A surface rich in glycine and alanine offers a binder few side chains to grip. This site on a PadR N-terminal domain-containing transcription regulator sets such small residues on a mostly helical face, among tyrosines and beside a group of arginines and lysines. A nanobody binding here has to accommodate exposed backbone, nonpolar surface and charge within one patch.

Target sequence: MNEITRSYLPMTETAFYILLTLQKVHYGYGIMQDVEKLTNGRIKLGAGTIYGSLSRMEKDQLIEVVGEENRRKSYTATKLGRELLQQEIARISELYHNAIQMEGNNNE

Starting nanobody: QLQLVETGGGLVKPGGSLRLSCVVSGFISSTAVMAWVRQAPGKELEWVSSIELSDGSTYYEDSVKGRFTISTDNAKNTLYLQMSSLKPEDTAVYYCARISEETLELDYWGQGTQVTVSS

Folding the sequences together gives this model.
Amino acid sequence: MNEITRSYLPMTETAFYILLTLQKVHYGYGIMQDVEKLTNGRIKLGAGTIYGSLSRMEKDQLIEVVGEENRRKSYTATKLGRELLQQEIARISELYHNAIQMEGNNNE
Amino acid sequence: QLQLVETGGGLVKPGGSLRLSCVVSGFISSTAVMAWVRQAPGKELEWVSSIELSDGSTYYEDSVKGRFTISTDNAKNTLYLQMSSLKPEDTAVYYCARISEETLELDYWGQGTQVTVSS
């Protein structure tokens, strides 16, 4: 894993959810809709934020364009992007488990 | 149709400030998304900042957050980028652009204005 990829850890929620939704092929607008739905409206990505994030993540080879139809690019996560996502999931899982264990002990 | 003209570029020393202007002529929707993008020599186009005209929401690339401010003047059909604490890595041609909400691609661009940050 190169320095650019390591710099994404810990991931922002924006980068995380974009990468998560791109485990399958999506148009950029579909990503906006899916992230809002997954977070019950907490995260509403504007078109400008999505445009910038996709441009940067493509440059960093975390995602790739796999098609274009009606002037809409479609994207999917690369192998590198999927590996990064798994590392972040592991980090979050460790945080969650530690928090639950200590919180449960405090309630005894 | 829609025309975008950038001005305000120039040579400035590190730590300095510049204000870029983009005069918008032609029709623009009250729900349009406008942006500043930049391109350094030999590099790919890089998004800098955007603003949603519908509610004034602003967004920034991480490397410029806290240093750059995007804004509009409704009376003058003008988009601005106030740049401060400029660094050599900010050297680029800066373009004013519109982001298509349908495709999330840039569908209109200006001619660009050169910003050079050098000691």

Nothing was measured in the lab: the structures were predictions, and each effect was judged from the model's assessment of the interface. Every candidate was made from the current lead and compared with it.

## Candidate 1: S50A

S50A, in CDR2, was predicted to be damaging. The binder's Ser50 had only grazed target Gly48, yet with alanine the model could no longer place the nanobody reliably. The lost hydroxyl may have mattered, although so faint a contact does not explain the result.

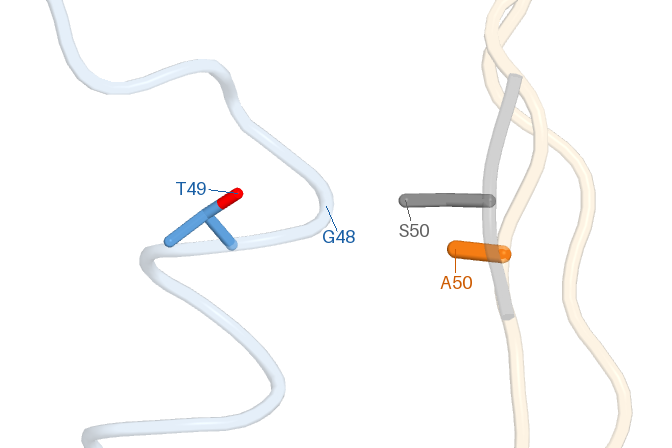
S50A near target Gly48 and Thr49, with the old side chain in gray, the new one in orange and target residues in blue. In every panel, a dashed line is a polar contact in that particular model; the discussion ignores those that don't recur across predictions.

## Candidate 2: I99M

With I99M in CDR3, the nanobody was less likely to bind, by the model. Ile99 had rested against target Tyr51, and the methionine variant gave no dependable complex. A flexible, unbranched chain may support that ring less well than isoleucine does.

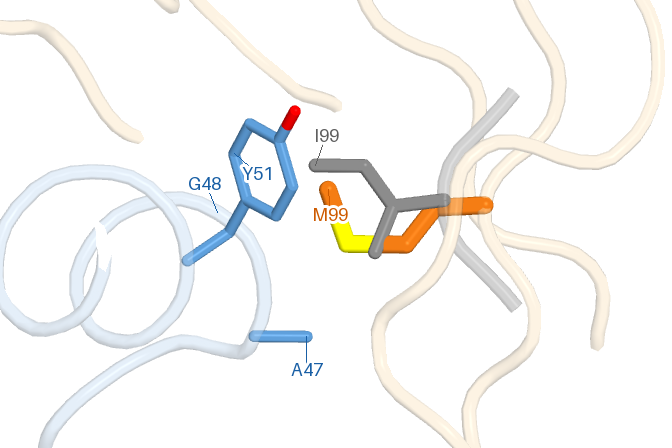
I99M beside target Ala47, Gly48 and Tyr51.

## Candidate 3: S50K+E52M+L104F

The combination S50K+E52M+L104F was predicted to be damaging. In CDR2, Ser50 had brushed target Gly48, and Glu52 had brushed target Gly46 and Ala47. Leu104 in CDR3 had nestled among target Gly28, Met32, Ala47 and Ile50. The binding mode became uncertain, and the loss could not be assigned to any one mutation.

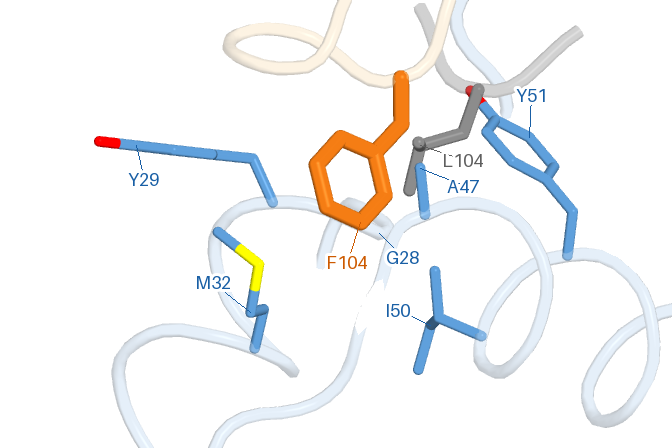
L104F among target Gly28, Tyr29, Met32, Ala47, Ile50 and Tyr51.

## Candidate 4: L106G

L106G made binding less likely, by the model. This CDR3 leucine had lain against target Tyr51, and without it no convincing arrangement emerged. Glycine removes nonpolar surface and loosens the backbone, either of which could have contributed.

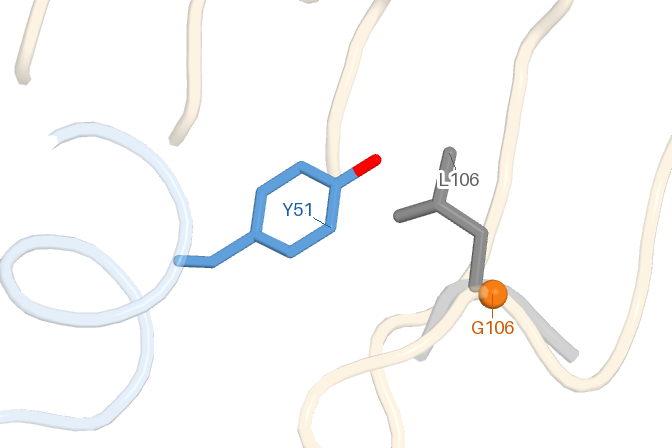
L106G next to target Tyr51.

## Candidate 5: E105K

The CDR3 charge reversal E105K was predicted to be tolerated, and the current lead stayed as it was. Glu105 had formed a salt bridge with target Lys73. Lysine paired with target Glu68 instead, hydrogen-bonded to the backbone of target Arg71, and lay along Arg71 and Lys73. With both charges within reach, one pairing apparently replaced the other.

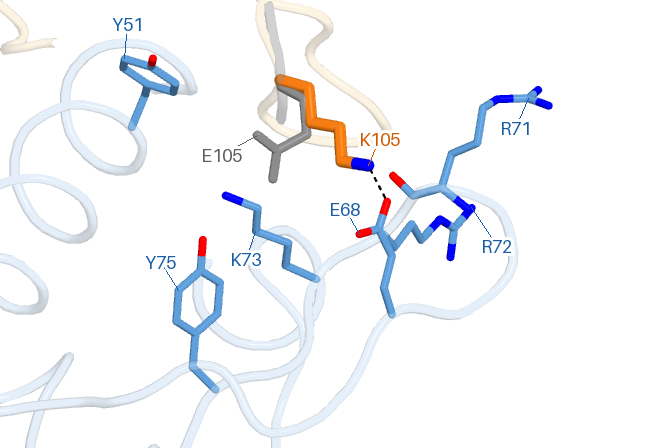
E105K with target Glu68, Arg71, Arg72 and Lys73.

## Candidate 6: E105T

E105T left the nanobody about as likely to bind, by the model, and was not kept. Threonine gave up the salt bridge to target Lys73 and made only glancing contact with target Tyr51. That suggested the bridge contributed little, as is common for ion pairs exposed to water.

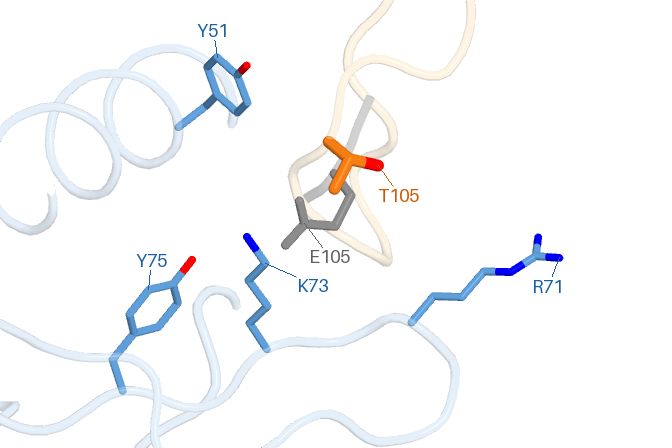
E105T near target Tyr51, Arg71, Lys73 and Tyr75.

## Candidate 7: Y59Q

Y59Q, in CDR2, was predicted to be advantageous, and this candidate became the current lead. Tyr59 had leaned on target Thr49, whereas glutamine lay against both Gly48 and Thr49. A slimmer, flexible polar chain may fit this stretch of small residues more easily than a rigid ring.

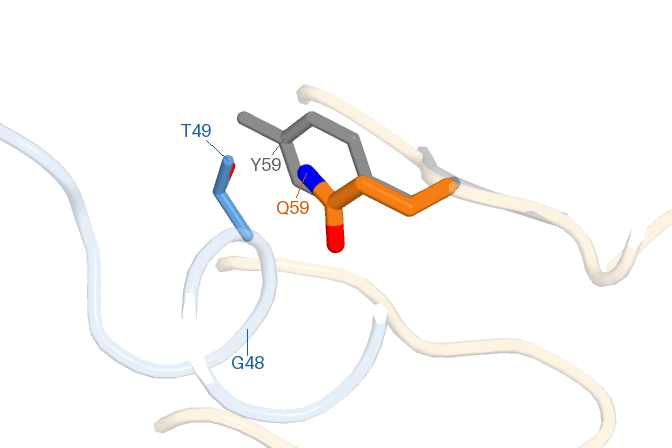
Y59Q beside target Gly48 and Thr49, with the old binder superimposed on the new pose.

## Candidate 8: L106W

On the lead now carrying Gln59, L106W was predicted to be damaging. Leucine's contact with target Tyr51 gave way to a complex the model could not settle. Since glycine had also fared poorly, the position seemed to need a nonpolar side chain of moderate size.

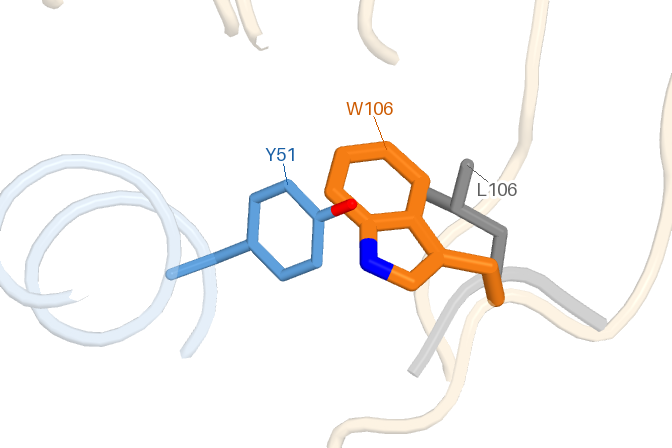
L106W beside target Tyr51, with the variant superimposed on the earlier design's pose.

## Candidate 9: E52I+L104N+E105D

With E52I+L104N+E105D, the nanobody was far less likely to bind, by the model. Binder Glu52 had skimmed target Gly46 through Thr49, Leu104 had sat against target Gly28, Ala47 and Ile50, and Glu105 had met target Lys73. No reliable placement remained. Putting a nonpolar group beside backbone and an amide into a nonpolar patch could both be costly, but the effects were not separated.

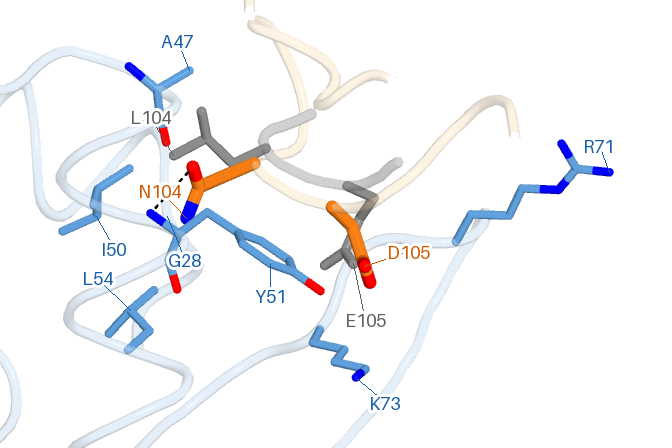
L104N+E105D with target Gly28, Ala47, Ile50, Tyr51 and Lys73.

## Candidate 10: E101F+E105H+L106F

E101F+E105H+L106F, all in CDR3, was predicted to be severely damaging. Glu101 had lightly touched target Tyr29 and Ala47, while Glu105 had rested on target Lys73 and Leu106 on target Tyr51. The new rings may have crowded the loop, but the predicted complex was too uncertain to show which mattered.

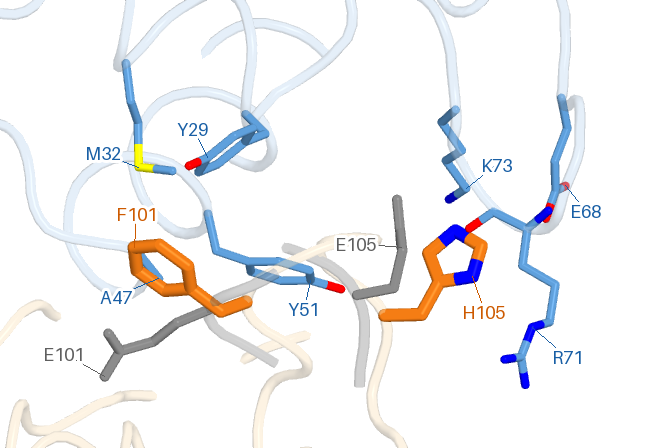
E101F+E105H near target Tyr29, Ala47, Tyr51 and Lys73.

## Candidate 11: Q59Y+E101P+L104I

The candidate carrying Q59Y+E101P+L104I was less likely to bind, by the model. The restored Tyr59 hydrogen-bonded to target Thr49 but lacked glutamine's packing against Gly48 and Thr49. Pro101, like the glutamate before it, stayed at the fringe. Ile104 kept leucine's contacts and added target Met32 and Tyr51. Undoing Y59Q was a plausible cause of the decline, given that mutation's earlier benefit, though it was not isolated here.

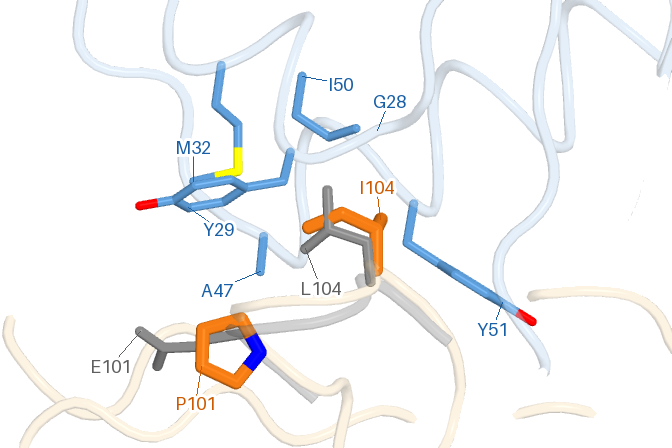
E101P+L104I among target Gly28, Tyr29, Met32, Ala47, Ile50 and Tyr51.

## Candidate 12: I99F

I99F was predicted to be strongly damaging. Isoleucine had supported target Tyr51, and although phenylalanine can stack with tyrosine, the model found no trustworthy complex. Together with the methionine result, this suggested that shape mattered at binder position 99, beyond hydrophobicity alone.

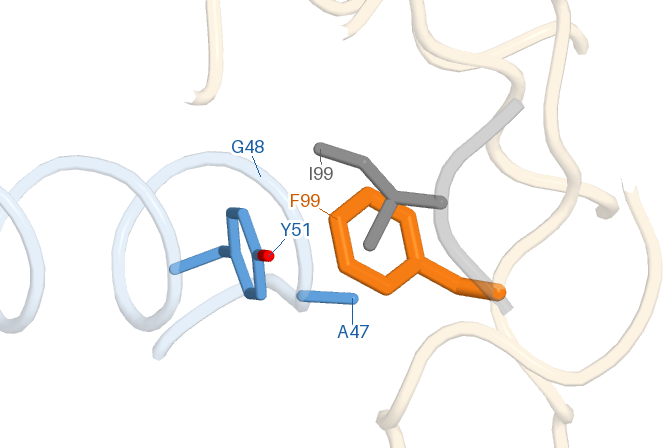
I99F beside target Ala47, Gly48 and Tyr51.

## Candidate 13: S50K

On its own, S50K made the nanobody much less likely to bind, by the model. Serine had just reached target Gly48, and lysine left the docking unresolved. A long, charged chain probably had neither room nor an acidic partner so near the target's helix.

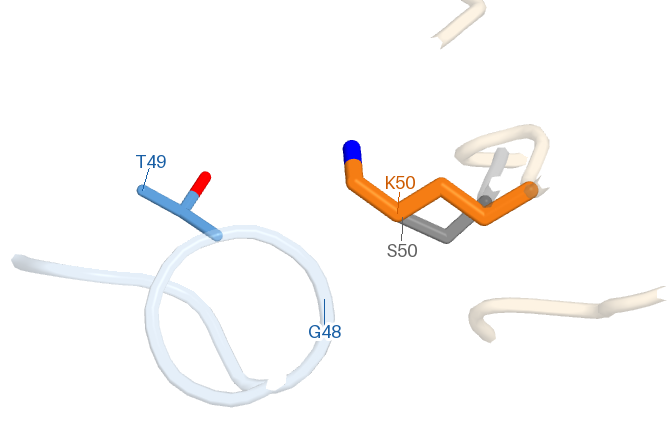
S50K near target Gly48 and Thr49.

## Candidate 14: V33A

V33A, in CDR1, was predicted to be advantageous and joined Y59Q in the current lead. Valine had only brushed target Ala47 and Gly48, but the smaller alanine settled against Ala47. Elsewhere, binder Ser50 gained packing and a hydrogen bond to the backbone of target Gly48, and binder Glu52 gained a hydrogen bond to the backbone of target Ala47. Trimming one side chain apparently let its neighbours seat more closely.

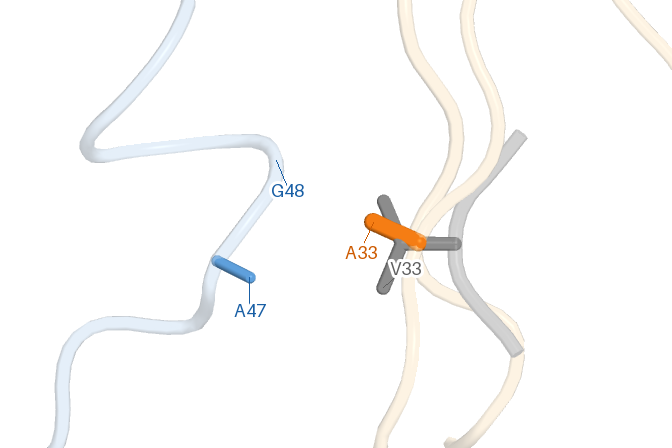
V33A beside target Ala47 and Gly48.

## Candidate 15: I99L

By the model, I99L made binding less likely. Leucine met target Ala47 and Tyr51 just as isoleucine had, but binder Ala33 lost its packing against Ala47, and binder Ser50 lost both its packing and its hydrogen bond at target Gly48. Moving the side chain's branch point seemed enough to disturb the fit nearby.

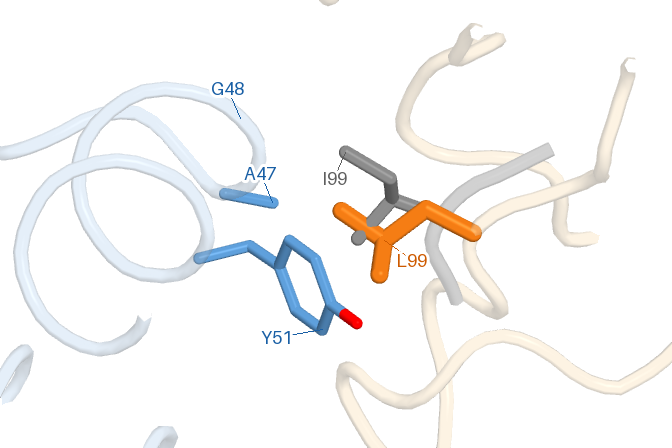
I99L with target Ala47, Gly48 and Tyr51.

## Candidate 16: S50Y

S50Y was predicted to be highly damaging. Serine by now sat against target Gly48 and bonded to its backbone, whereas tyrosine yielded no credible complex. With alanine and lysine also unfavorable, the simplest reading was that this position needed a hydroxyl on a very short side chain.

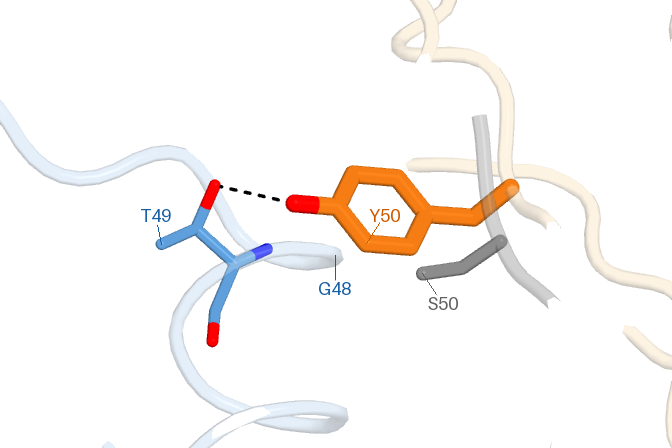
S50Y near target Gly48 and Thr49.

## Candidate 17: E52L

With E52L, the nanobody was far less likely to bind, by the model. Glu52 had lain against target Gly46 and hydrogen-bonded to the backbone of Ala47, Gly48 and Thr49, while leucine made no persistent contact. These target residues begin a helix, where free backbone NH groups welcome a carboxylate. Leucine cannot cap them, which probably explained the loss.

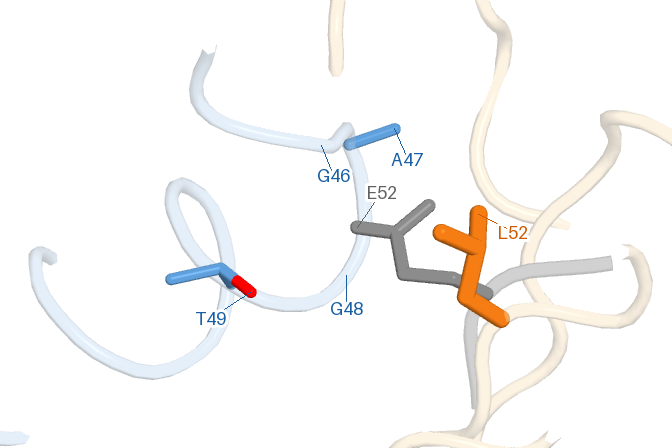
E52L beside target Gly46, Ala47, Gly48 and Thr49.

## Candidate 18: E52D

E52D was predicted to be advantageous and was carried forward with V33A and Y59Q. Aspartate retained glutamate's backbone hydrogen bonds and its contact with target Gly46, and added packing against target Gly48 and a further hydrogen bond to Thr49. The shorter chain presumably held the same charge more snugly at the helix end, with less flexibility to lose.

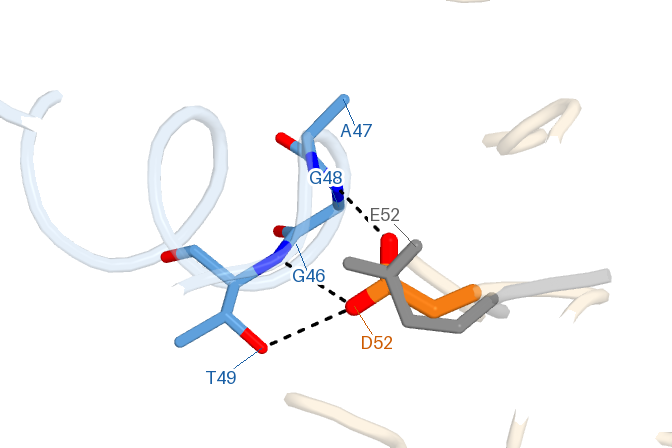
E52D beside target Gly46, Ala47, Gly48 and Thr49.

## Candidate 19: T31D+E101P+L104I

T31D+E101P+L104I made the nanobody more likely to bind, by the model, and all three mutations entered the current lead. In CDR1, Asp31 just reached target Ala47, where threonine had made no lasting contact. Pro101 grazed target Met32 and Ala47 as well as Tyr29. Ile104 exchanged leucine's contact with target Met32 for one with Tyr51, keeping Gly28, Tyr29, Ala47 and Ile50.

Proline may have stiffened CDR3, but no single mutation could be credited. The same CDR3 pair had appeared in a losing candidate with Q59Y on an earlier lead, so a poor combination need not rule out its members.

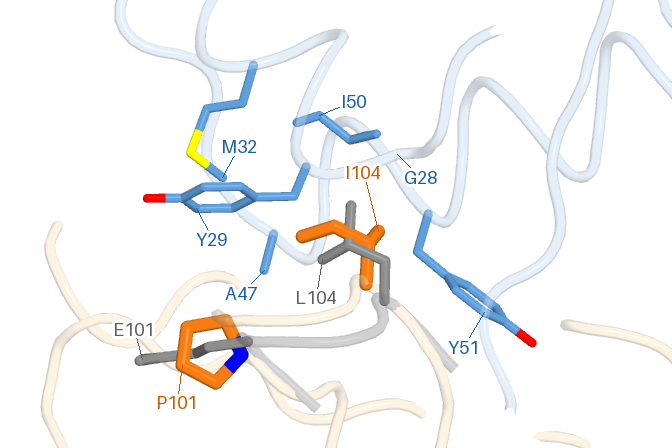
E101P+L104I with target Gly28, Tyr29, Met32, Ala47, Ile50 and Tyr51.

## The resulting design and what the site favors

The best design overall carried T31D+V33A+E52D+Y59Q+E101P+L104I. By the model, it was far more likely to bind than the starting nanobody, and its interface was predicted with confidence.

Final sequence: QLQLVETGGGLVKPGGSLRLSCVVSGFISSDAAMAWVRQAPGKELEWVSSIDLSDGSTQYEDSVKGRFTISTDNAKNTLYLQMSSLKPEDTAVYYCARISPETIELDYWGQGTQVTVSS

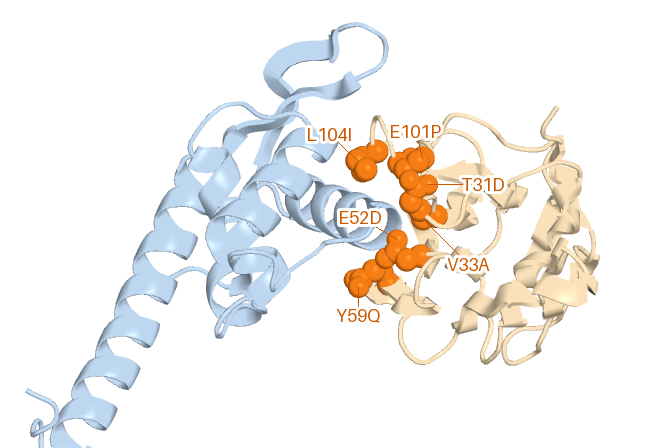
The whole final complex, with the target in pale blue, the binder in pale orange and side chains that differ from the start as orange spheres.

In this complex, binder Gln59 rested on target Thr49 and hydrogen-bonded to target Arg56, which also bonded to the backbone of binder Tyr60. The framework, never mutated, supplied further contacts: Trp47 covered target Tyr51, Gly52 and Ser55, while Glu46 and Glu61 formed salt bridges with target Lys59. Binder Asp62, originally paired with target Arg56, ended up near target Asp60, a possible repulsion that went untested.

Above all, the predictions favored a close fit of short side chains around the helix start at target Gly46 to Thr49. On the binder, that meant alanine at 33, serine at 50 and a carboxylate at 52, preferably aspartate, with glutamine rather than tyrosine at 59. Around target Tyr51 and the adjoining nonpolar patch, they favored branched aliphatic residues in CDR3: isoleucine at 99, isoleucine or leucine at 104, and leucine at 106. Binder position 105 was permissive, accepting lysine or threonine for glutamate.

The changes the predictions argued against were adding bulk or losing the hydroxyl at 50, putting a nonpolar residue at 52, altering the shape of Ile99 even subtly, and making 106 much smaller or larger.